Designing an antibody Fv against a DRTGG domain-containing protein

The target was a DRTGG domain-containing protein from a Spirochaetaceae bacterium, and the sequence used may be a single domain of it. Its binding site combined helices bearing methionine, leucine and polar side chains with loops bearing several acidic ones.

Target sequence: MTVEEIVKIVNGSIVTSTDISHNHAVSYGFASDLMSDVLTVTADQVLLITGLSNAQTVRTAMMSDIHVVLFGRNKKVTAEMRSLAEQNEIVLLSTAYSVFRAAGELYRAGLKPIF

Starting Fv: VH: DVQLQESGPSLVKPSQTLSLTCSVTGDSISKHFWSWIRKFPGNRLEYMGYVTRSGNQFYNPSLKSRISITRDTSKNQYYLDLNSVTTEDTATYYCANIVRGYWGQGTLVTVSA VL: DIVLTQSPATLSVTPGNSVSLSCRASQSIQDLLHWYQQKSHESPRLLIKAGSIQASGIPSRFSGSGSGTDFTLSINSVETEDFGMYFCQQAFQLPLTFGGGTKLEIK

Folding the sequences together gives this model.
Amino acid sequence: MTVEEIVKIVNGSIVTSTDISHNHAVSYGFASDLMSDVLTVTADQVLLITGLSNAQTVRTAMMSDIHVVLFGRNKKVTAEMRSLAEQNEIVLLSTAYSVFRAAGELYRAGLKPIF
Amino acid sequence: DVQLQESGPSLVKPSQTLSLTCSVTGDSISKHFWSWIRKFPGNRLEYMGYVTRSGNQFYNPSLKSRISITRDTSKNQYYLDLNSVTTEDTATYYCANIVRGYWGQGTLVTVSA
Amino acid sequence: DIVLTQSPATLSVTPGNSVSLSCRASQSIQDLLHWYQQKSHESPRLLIKAGSIQASGIPSRFSGSGSGTDFTLSINSVETEDFGMYFCQQAFQLPLTFGGGTKLEIK
């Protein structure tokens, strides 16, 4: 599933200027606001879906080798978050959907669970 | 599975550039972030920096003016260059993907006249 | 930089006894702390992720606890293969930092 497909499915937007490549394609979804859970994820091609929009979420995604993060409920993505993501080749996405709706729509569209 | 192997000189003279190669097998380096970490005599570990999937870098600020991390995806290798070394740069150097727990076996580099 | 202080520096134990190793962070790092084991002439081995999650293939006698600034690695019924160095590492912010280590040795 590509970034463009994700954005279409969740009626979202790309909020970073990171160059999008095949390395940003995802096969798995993981929805969590608990960063210690995110650190346990070792699978490739993971989309993180979260309501926790802050710089720590971007750092944790980086540490977990997660390249695409979707924020629910139009949470504000700060300049600090964008800069950190862009420096680390992470694409940040935003949607008006709740985390549950975004995860559900993506699951129905074929995104696989990790656990 | 995934294996990492450091290679390069074991002895470098002060003021020269320390250059190491990490060869990765079992996965493509273009898919992940890859780090260099060093262990000093006395067991102190220092995170040196990483190279991203696109070839961008983060460097520990303590090394920023001296360090360069690069890669060659066609060889599935990434590299460490550390400029202007002193005897204080004597350490065992590891290449690693620390998120996934993959480490090379380490290579001791001694800086001595 | 986040400073991780490990104590004690050296811990002598008779095999079969249980031990606890401490790691203290200079600021809250939530639960974003890893524990590594390093035996002589080996690379570091990940034991515990995110404060308490056992890494794949790690014996159940290793457990981690704590959050915020205070973290503990516990080894229940130490075996002879467990002697070596133990390091904590924070995954909260860059640069990543390591503790100074605890040497676990036979008493």

All structures and binding outcomes here were predicted by computer, not measured. Binder residues are marked VH or VL and numbered sequentially along each chain, rather than by an antibody scheme. Residues without a chain label belong to the target.

In the starting model, VH faced the target loops around Asp44, Asp65, His67 and Glu89, while VL lay against the helical residues Ser36, Leu39 and Gln56. Both chains touched Met62 and Met63. Each round began from the current lead, the best design so far, and was compared with it.

Round 1. VH Ser54 to Tyr, in CDR-H2, came with VL Phe92 to His, in CDR-L3. The serine had hydrogen-bonded to target Glu89 through side chain and backbone, and the phenylalanine had rested on Gln56 with a backbone hydrogen bond. This variant was predicted to bind worse and was dropped. It could not be placed reliably on the target. Losing a small hydroxyl donor beside a carboxylate may have hurt, but the two replacements were not separated.

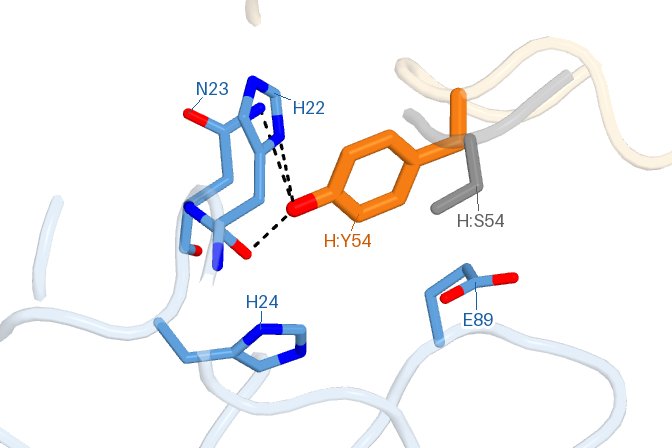
VH Ser54 to Tyr near target Asn23, His24 and Glu89, with the old side chain gray, the new one orange and target residues blue. Only one of the repeated predictions is pictured each time, with dashes for its possible hydrogen bonds; only those that persist from model to model count as bonds in the text.

Round 2. VH Arg53 to Ser changed a CDR-H2 residue that had lain against target Asn23 and His67 and hydrogen-bonded to His24, His67 and Glu89. The computed verdict was strongly detrimental. No dependable pose emerged, but serine was probably too short to span these partners.

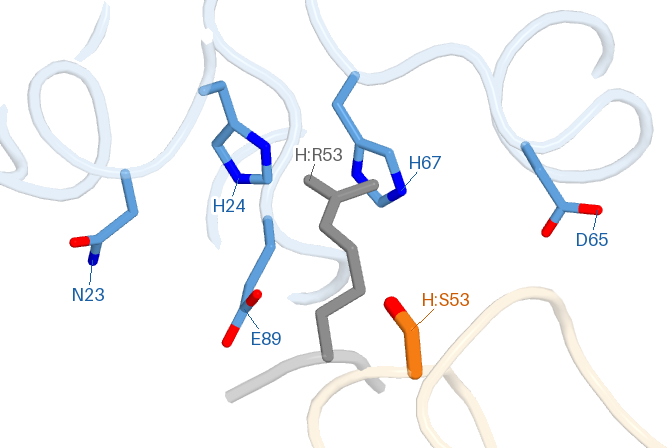
VH Arg53 to Ser, with target Asn23, His24, His67 and Glu89.

Round 3. VH Phe33 to Leu, in CDR-H1, replaced a ring that had packed against target Met62. Predicted binding was on par with the current lead, which was kept. The leucine only grazed Met62 and Asp65, suggesting that the ring's packing contributed little in this design.

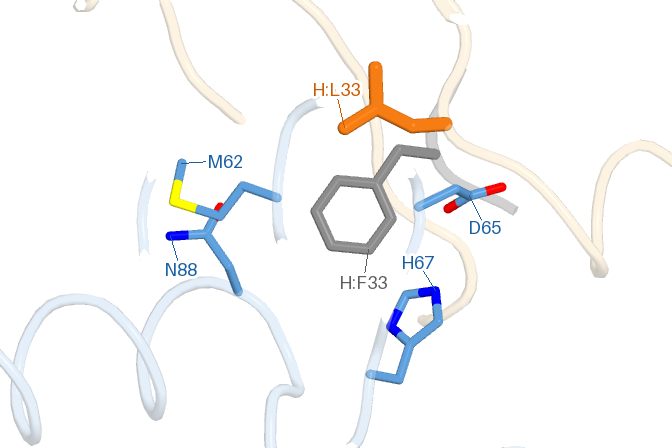
VH Phe33 to Leu, with target Met62, Asp65, His67 and Asn88.

Round 4. VH Thr52 to Ser was paired with VH Arg53 to Ile in CDR-H2. The threonine had hydrogen-bonded to target Glu89, and the arginine to His24, His67 and Glu89. With both replacements, the modelled grip was far weaker. The pose was uncertain, though isoleucine's inability to make side-chain hydrogen bonds offered a plausible cause.

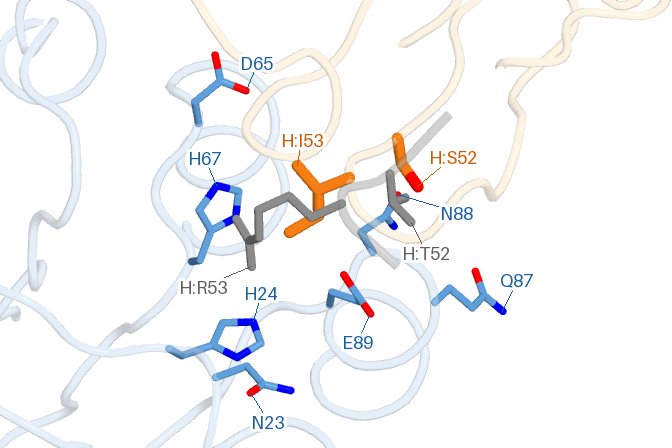
VH Thr52 to Ser and VH Arg53 to Ile, with target His24, His67, Asn88 and Glu89.

Round 5. VH Arg53 to Lys kept a long, positive side chain in the position that had contacted target Asn23, His24, His67 and Glu89. Upon this replacement, the complex was predicted to form much less readily, and its geometry was unresolved. Charge alone seemed insufficient: arginine's flat guanidinium group can stack on a ring while donating hydrogen bonds over a wider span than lysine's amine.

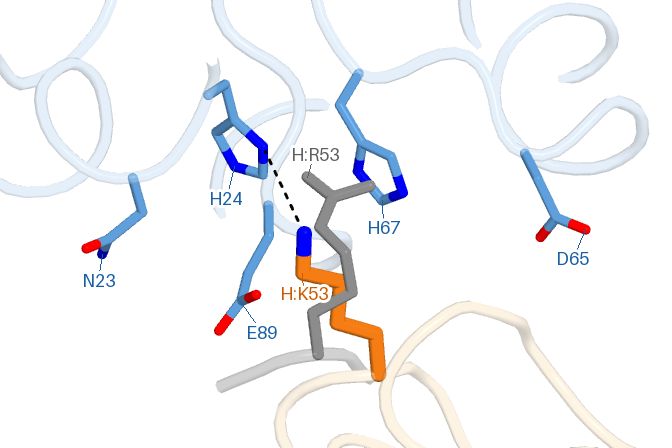
VH Arg53 to Lys, with target Asn23, His24, His67 and Glu89.

Round 6. VH Arg100 to Leu altered CDR-H3, where the arginine had formed salt bridges with target Asp44 and Asp65 and a hydrogen bond to the Thr42 backbone. The variant was expected to bind far worse and had no trustworthy pose. A hydrocarbon side chain presumably left this acidic patch without its charged partner.

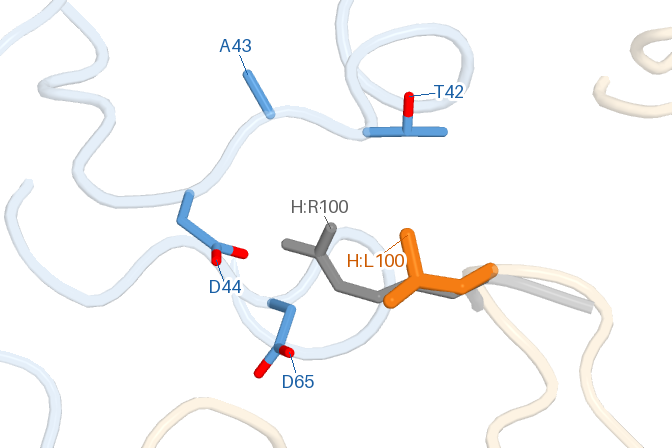
VH Arg100 to Leu, laid onto the earlier design's pose, with target Thr42, Ala43, Asp44 and Asp65.

Round 7. VH Asp27 to Tyr, in CDR-H1, removed a negative charge that had sat close to target Asp44. The prediction judged it detrimental and gave no reliable placement. Relieving a like-charge pairing would ordinarily help, so the contacts did not explain this result.

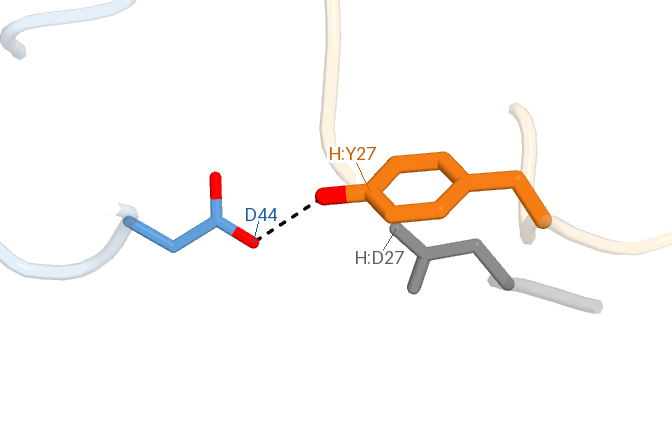
VH Asp27 to Tyr, with target Asp44.

Round 8. VH Gly55 to His accompanied VH Arg100 to Lys. The CDR-H2 glycine had only brushed target Glu89, whereas the arginine had engaged Thr42, Asp44 and Asp65. Computed binding was far looser than the current lead's, with no settled pose. Lysine may have bridged the aspartates poorly, or histidine may have strained a turn suited to glycine.

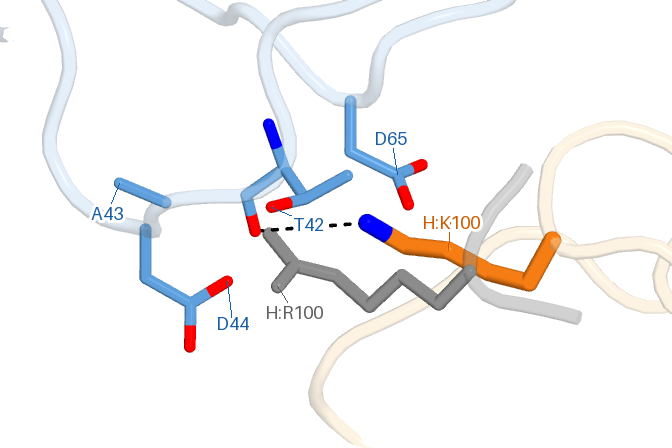
VH Arg100 to Lys, with target Thr42, Ala43, Asp44 and Asp65.

Round 9. VH Phe33 to Leu returned alongside VL Asp31 to Asn, in CDR-L1. The ring had touched target Met62, and the aspartate had hydrogen-bonded to Ser36. The predicted grip was about the same, and neither replacement was adopted. Leucine again skimmed Met62 and Asp65, while asparagine preserved the Ser36 bond, which apparently needed no charge.

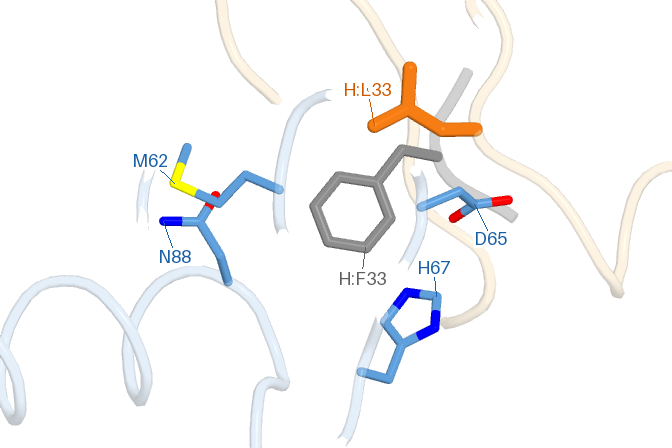
VH Phe33 to Leu beside target Met62, Asp65, His67 and Asn88.

Round 10. VH Tyr50 to Asn and VH Arg53 to Leu both fell in CDR-H2. The tyrosine had hydrogen-bonded to target Asn88, and the arginine to His24, His67 and Glu89. The complex was expected to form less readily. The new asparagine found no lasting partner, the leucine lay against His67 and Glu89, and VH Ser54 lost its backbone bond to Glu89. Nonpolar packing seemed only a partial substitute for the polar network.

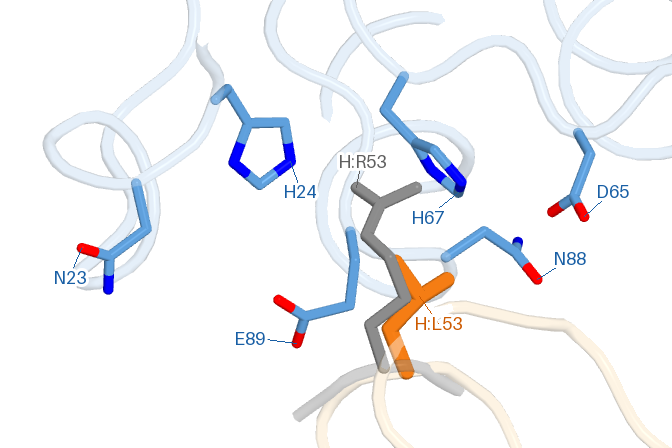
VH Arg53 to Leu, with target His24, His67, Asn88 and Glu89.

Round 11. VH Tyr50 to Phe removed just the hydroxyl from the residue that had hydrogen-bonded to target Asn88. This variant was predicted to bind far worse and could not be positioned with confidence. The hydroxyl probably mattered, although the contacts did not explain why round 10, which also removed it, suffered less.

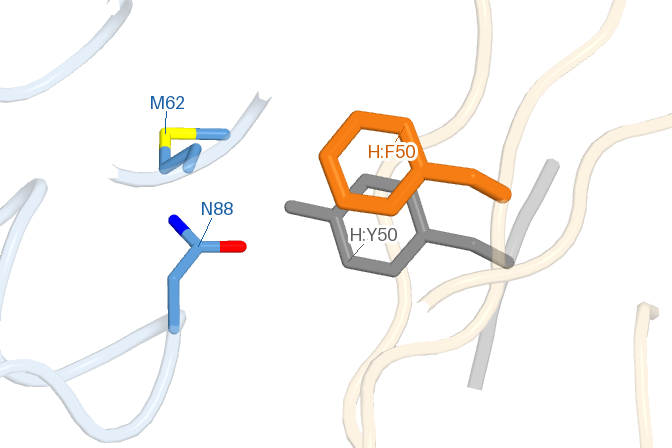
VH Tyr50 to Phe, with target Met62 and Asn88.

Round 12. VL Gln93 to Tyr changed a CDR-L3 residue that had made only glancing contact with target Arg59 and Met63. The computed verdict was strongly detrimental, leaving the starting design as the current lead. A bulky ring may have crowded the helix, but without a credible pose this remained a guess.

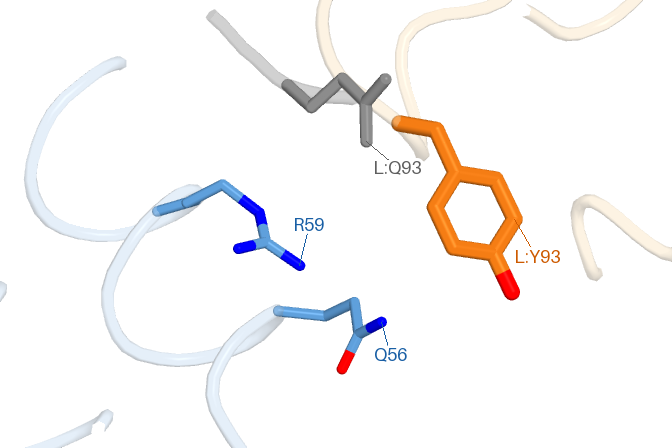
VL Gln93 to Tyr, with target Gln56 and Arg59.

Round 13. VH His32 to Arg, in CDR-H1, was combined with VL Gln93 to Asp. The histidine had packed against and hydrogen-bonded to target Asp65, and the glutamine had scarcely reached Arg59 and Met63. Predicted binding was tighter, and this variant became the current lead. VH Arg32 formed salt bridges with Asp44 and Asp65, and VL Asp93 leaned on Arg59 and paired with its charge. Charge complementarity was the likely reason, though neither replacement could be credited alone.

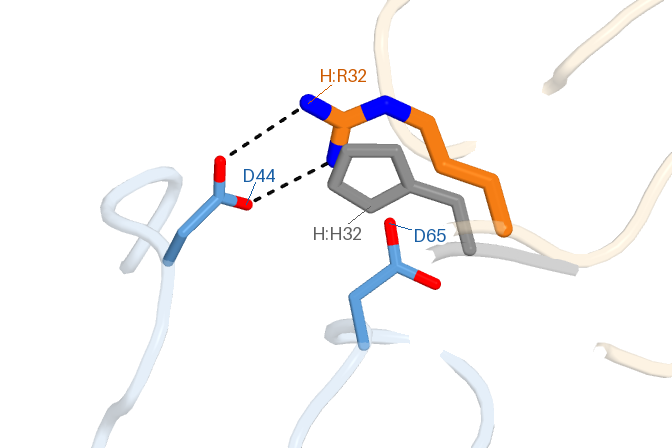
VH His32 to Arg, with target Asp44 and Asp65.

Round 14. VL Ala91 to Leu enlarged a CDR-L3 residue that had lightly touched target Leu39 and Met63. The modelled grip was about the same, so the alanine stayed. Leucine packed against Met63, but VH Arg53 lost its backbone bond to Glu89 and VH Arg100 its salt bridge with Asp44. The gain and losses may have cancelled.

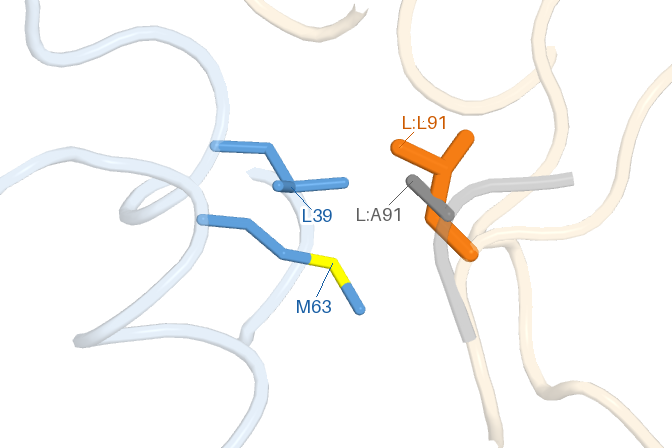
VL Ala91 to Leu, with target Leu39 and Met63.

Round 15. VH Asn56 to Val replaced a CDR-H2 amide that had hydrogen-bonded to target Glu89 in the current lead. Upon this replacement, the complex was predicted to form less readily. Valine merely grazed Gln87, and backbone hydrogen bonds from VH Arg53 to Glu89 and from VL Phe92 to Arg59 disappeared. The amide probably helped to seat the wider interface.

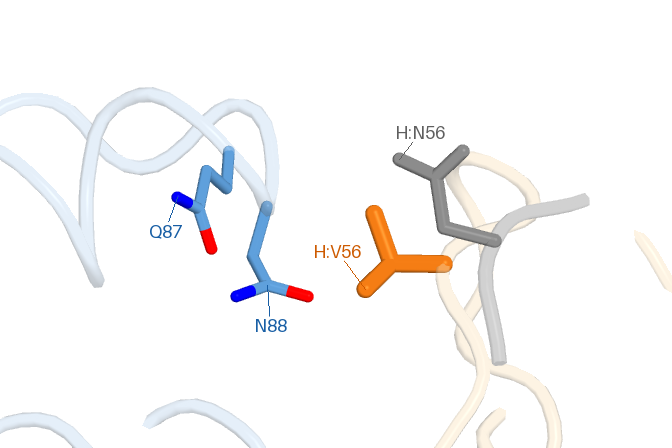
VH Asn56 to Val, with the old binder laid onto the new pose beside target Gln87 and Asn88.

Round 16. VH Thr52 to Ser was now made alone, where the threonine had hydrogen-bonded to and pressed against target Glu89. The variant was predicted to bind better and became the current lead. Serine kept the hydrogen bond, while VL Gln30 gained packing against Gln56 and VL His34 against Met63. Shedding a methyl group may have let the Fv settle more closely. This also pointed to VH Arg53 to Ile as the problem in round 4, although the background differed.

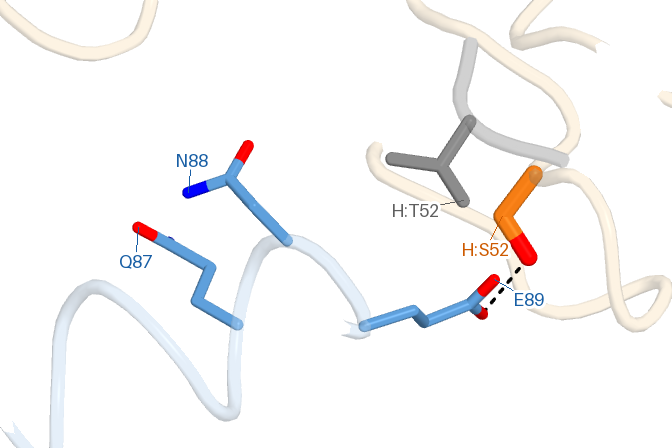
VH Thr52 to Ser, with target Gln87, Asn88 and Glu89.

Round 17. VH Ile98 to Thr, in CDR-H3, came with VL Leu32 to Met, in CDR-L1. The isoleucine had made no consistent target contact, and the leucine had rested on Arg59. The pair was computed to be detrimental and was discarded. Threonine likewise found no partner, while methionine lay against target Met35, Ser36, Leu39 and Thr60 in a shifted pose. VH Phe33 traded Asn88 and Glu89 for Met63, and VH Ser52 lost its Glu89 bond. The new packing apparently failed to repay those losses, and either replacement could have caused the shift.

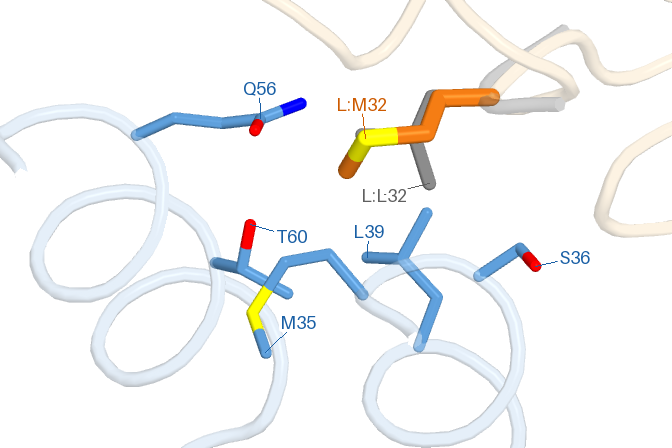
VL Leu32 to Met, with the old binder laid onto the new pose beside target Met35, Ser36, Leu39 and Thr60.

Round 18. VH Ser54 to Ala was paired with VL Ile53 to Thr, in CDR-L2. The serine had hydrogen-bonded to target Glu89, and the isoleucine had packed against Leu39. Predicted binding was far looser than the current lead's. The Fv shifted, with alanine against Asn88 and Glu89 and threonine against Thr40. VH Phe33 again moved to Met63, and VH Ser52 again let go of Glu89. Weakened hydrogen bonding around that carboxylate was a likely cause, though the VL replacement may have contributed.

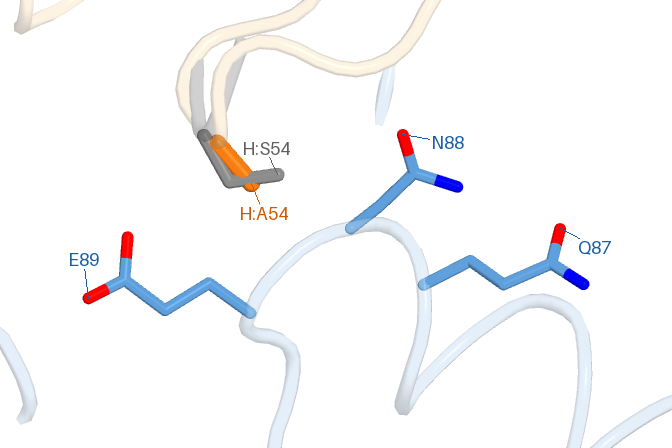
VH Ser54 to Ala, with the old binder laid onto the new pose beside target Gln87, Asn88 and Glu89.

The best design overall came from round 16 and carried VH His32 to Arg, VH Thr52 to Ser and VL Gln93 to Asp. It was predicted to bind far better than the starting Fv, with a confidently modelled interface.

Final Fv: VH: DVQLQESGPSLVKPSQTLSLTCSVTGDSISKRFWSWIRKFPGNRLEYMGYVSRSGNQFYNPSLKSRISITRDTSKNQYYLDLNSVTTEDTATYYCANIVRGYWGQGTLVTVSA VL: DIVLTQSPATLSVTPGNSVSLSCRASQSIQDLLHWYQQKSHESPRLLIKAGSIQASGIPSRFSGSGSGTDFTLSINSVETEDFGMYFCQQAFDLPLTFGGGTKLEIK

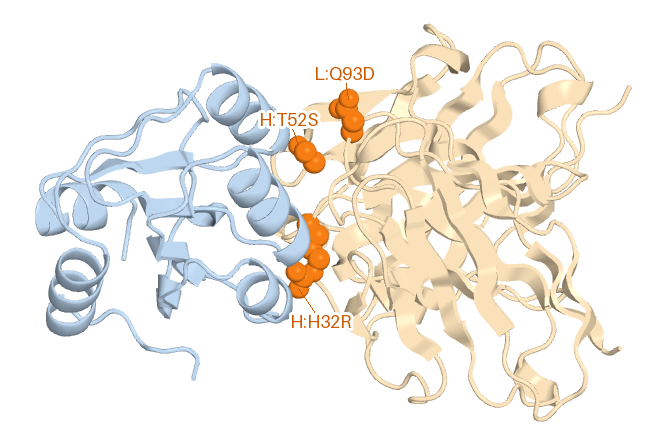
The whole final complex, with the target pale blue, the binder pale orange and side chains that differ from the start as orange spheres.

For this target, the predictions favored a binder that served two acidic regions. Target Asp44 and Asp65 were best met by arginines at VH positions 32 and 100, with VH Lys31 also pairing with Asp44. Target Glu89 was best met by compact hydrogen-bond donors, namely VH Ser52, VH Ser54 and VH Asn56. Beside them, VH Arg53 linked His67 to the backbone of Asn88 and Glu89, and every variant that replaced it fared worse.

On the helices, the favored design packed VL Ala50 and VL Ile53 against Leu39, VL His34 and VL Ala91 against Met63, and VL Leu32 and VL Phe92 against Arg59. Aspartate at VL position 93 suited the nearby Arg59, although that salt bridge was not among the final contacts. Leucine at VH position 33 or VL position 91 and asparagine at VL position 31 were tolerated without gain.

The predictions argued against replacing VH Arg53 or VH Arg100, even with lysine, though lysine at VH position 100 was tried only in a pair. They also disfavored losing the VH Tyr50 hydroxyl, putting tyrosine at VH position 27 or VL position 93, and giving up hydrogen bonds to Glu89 in exchange for nonpolar packing.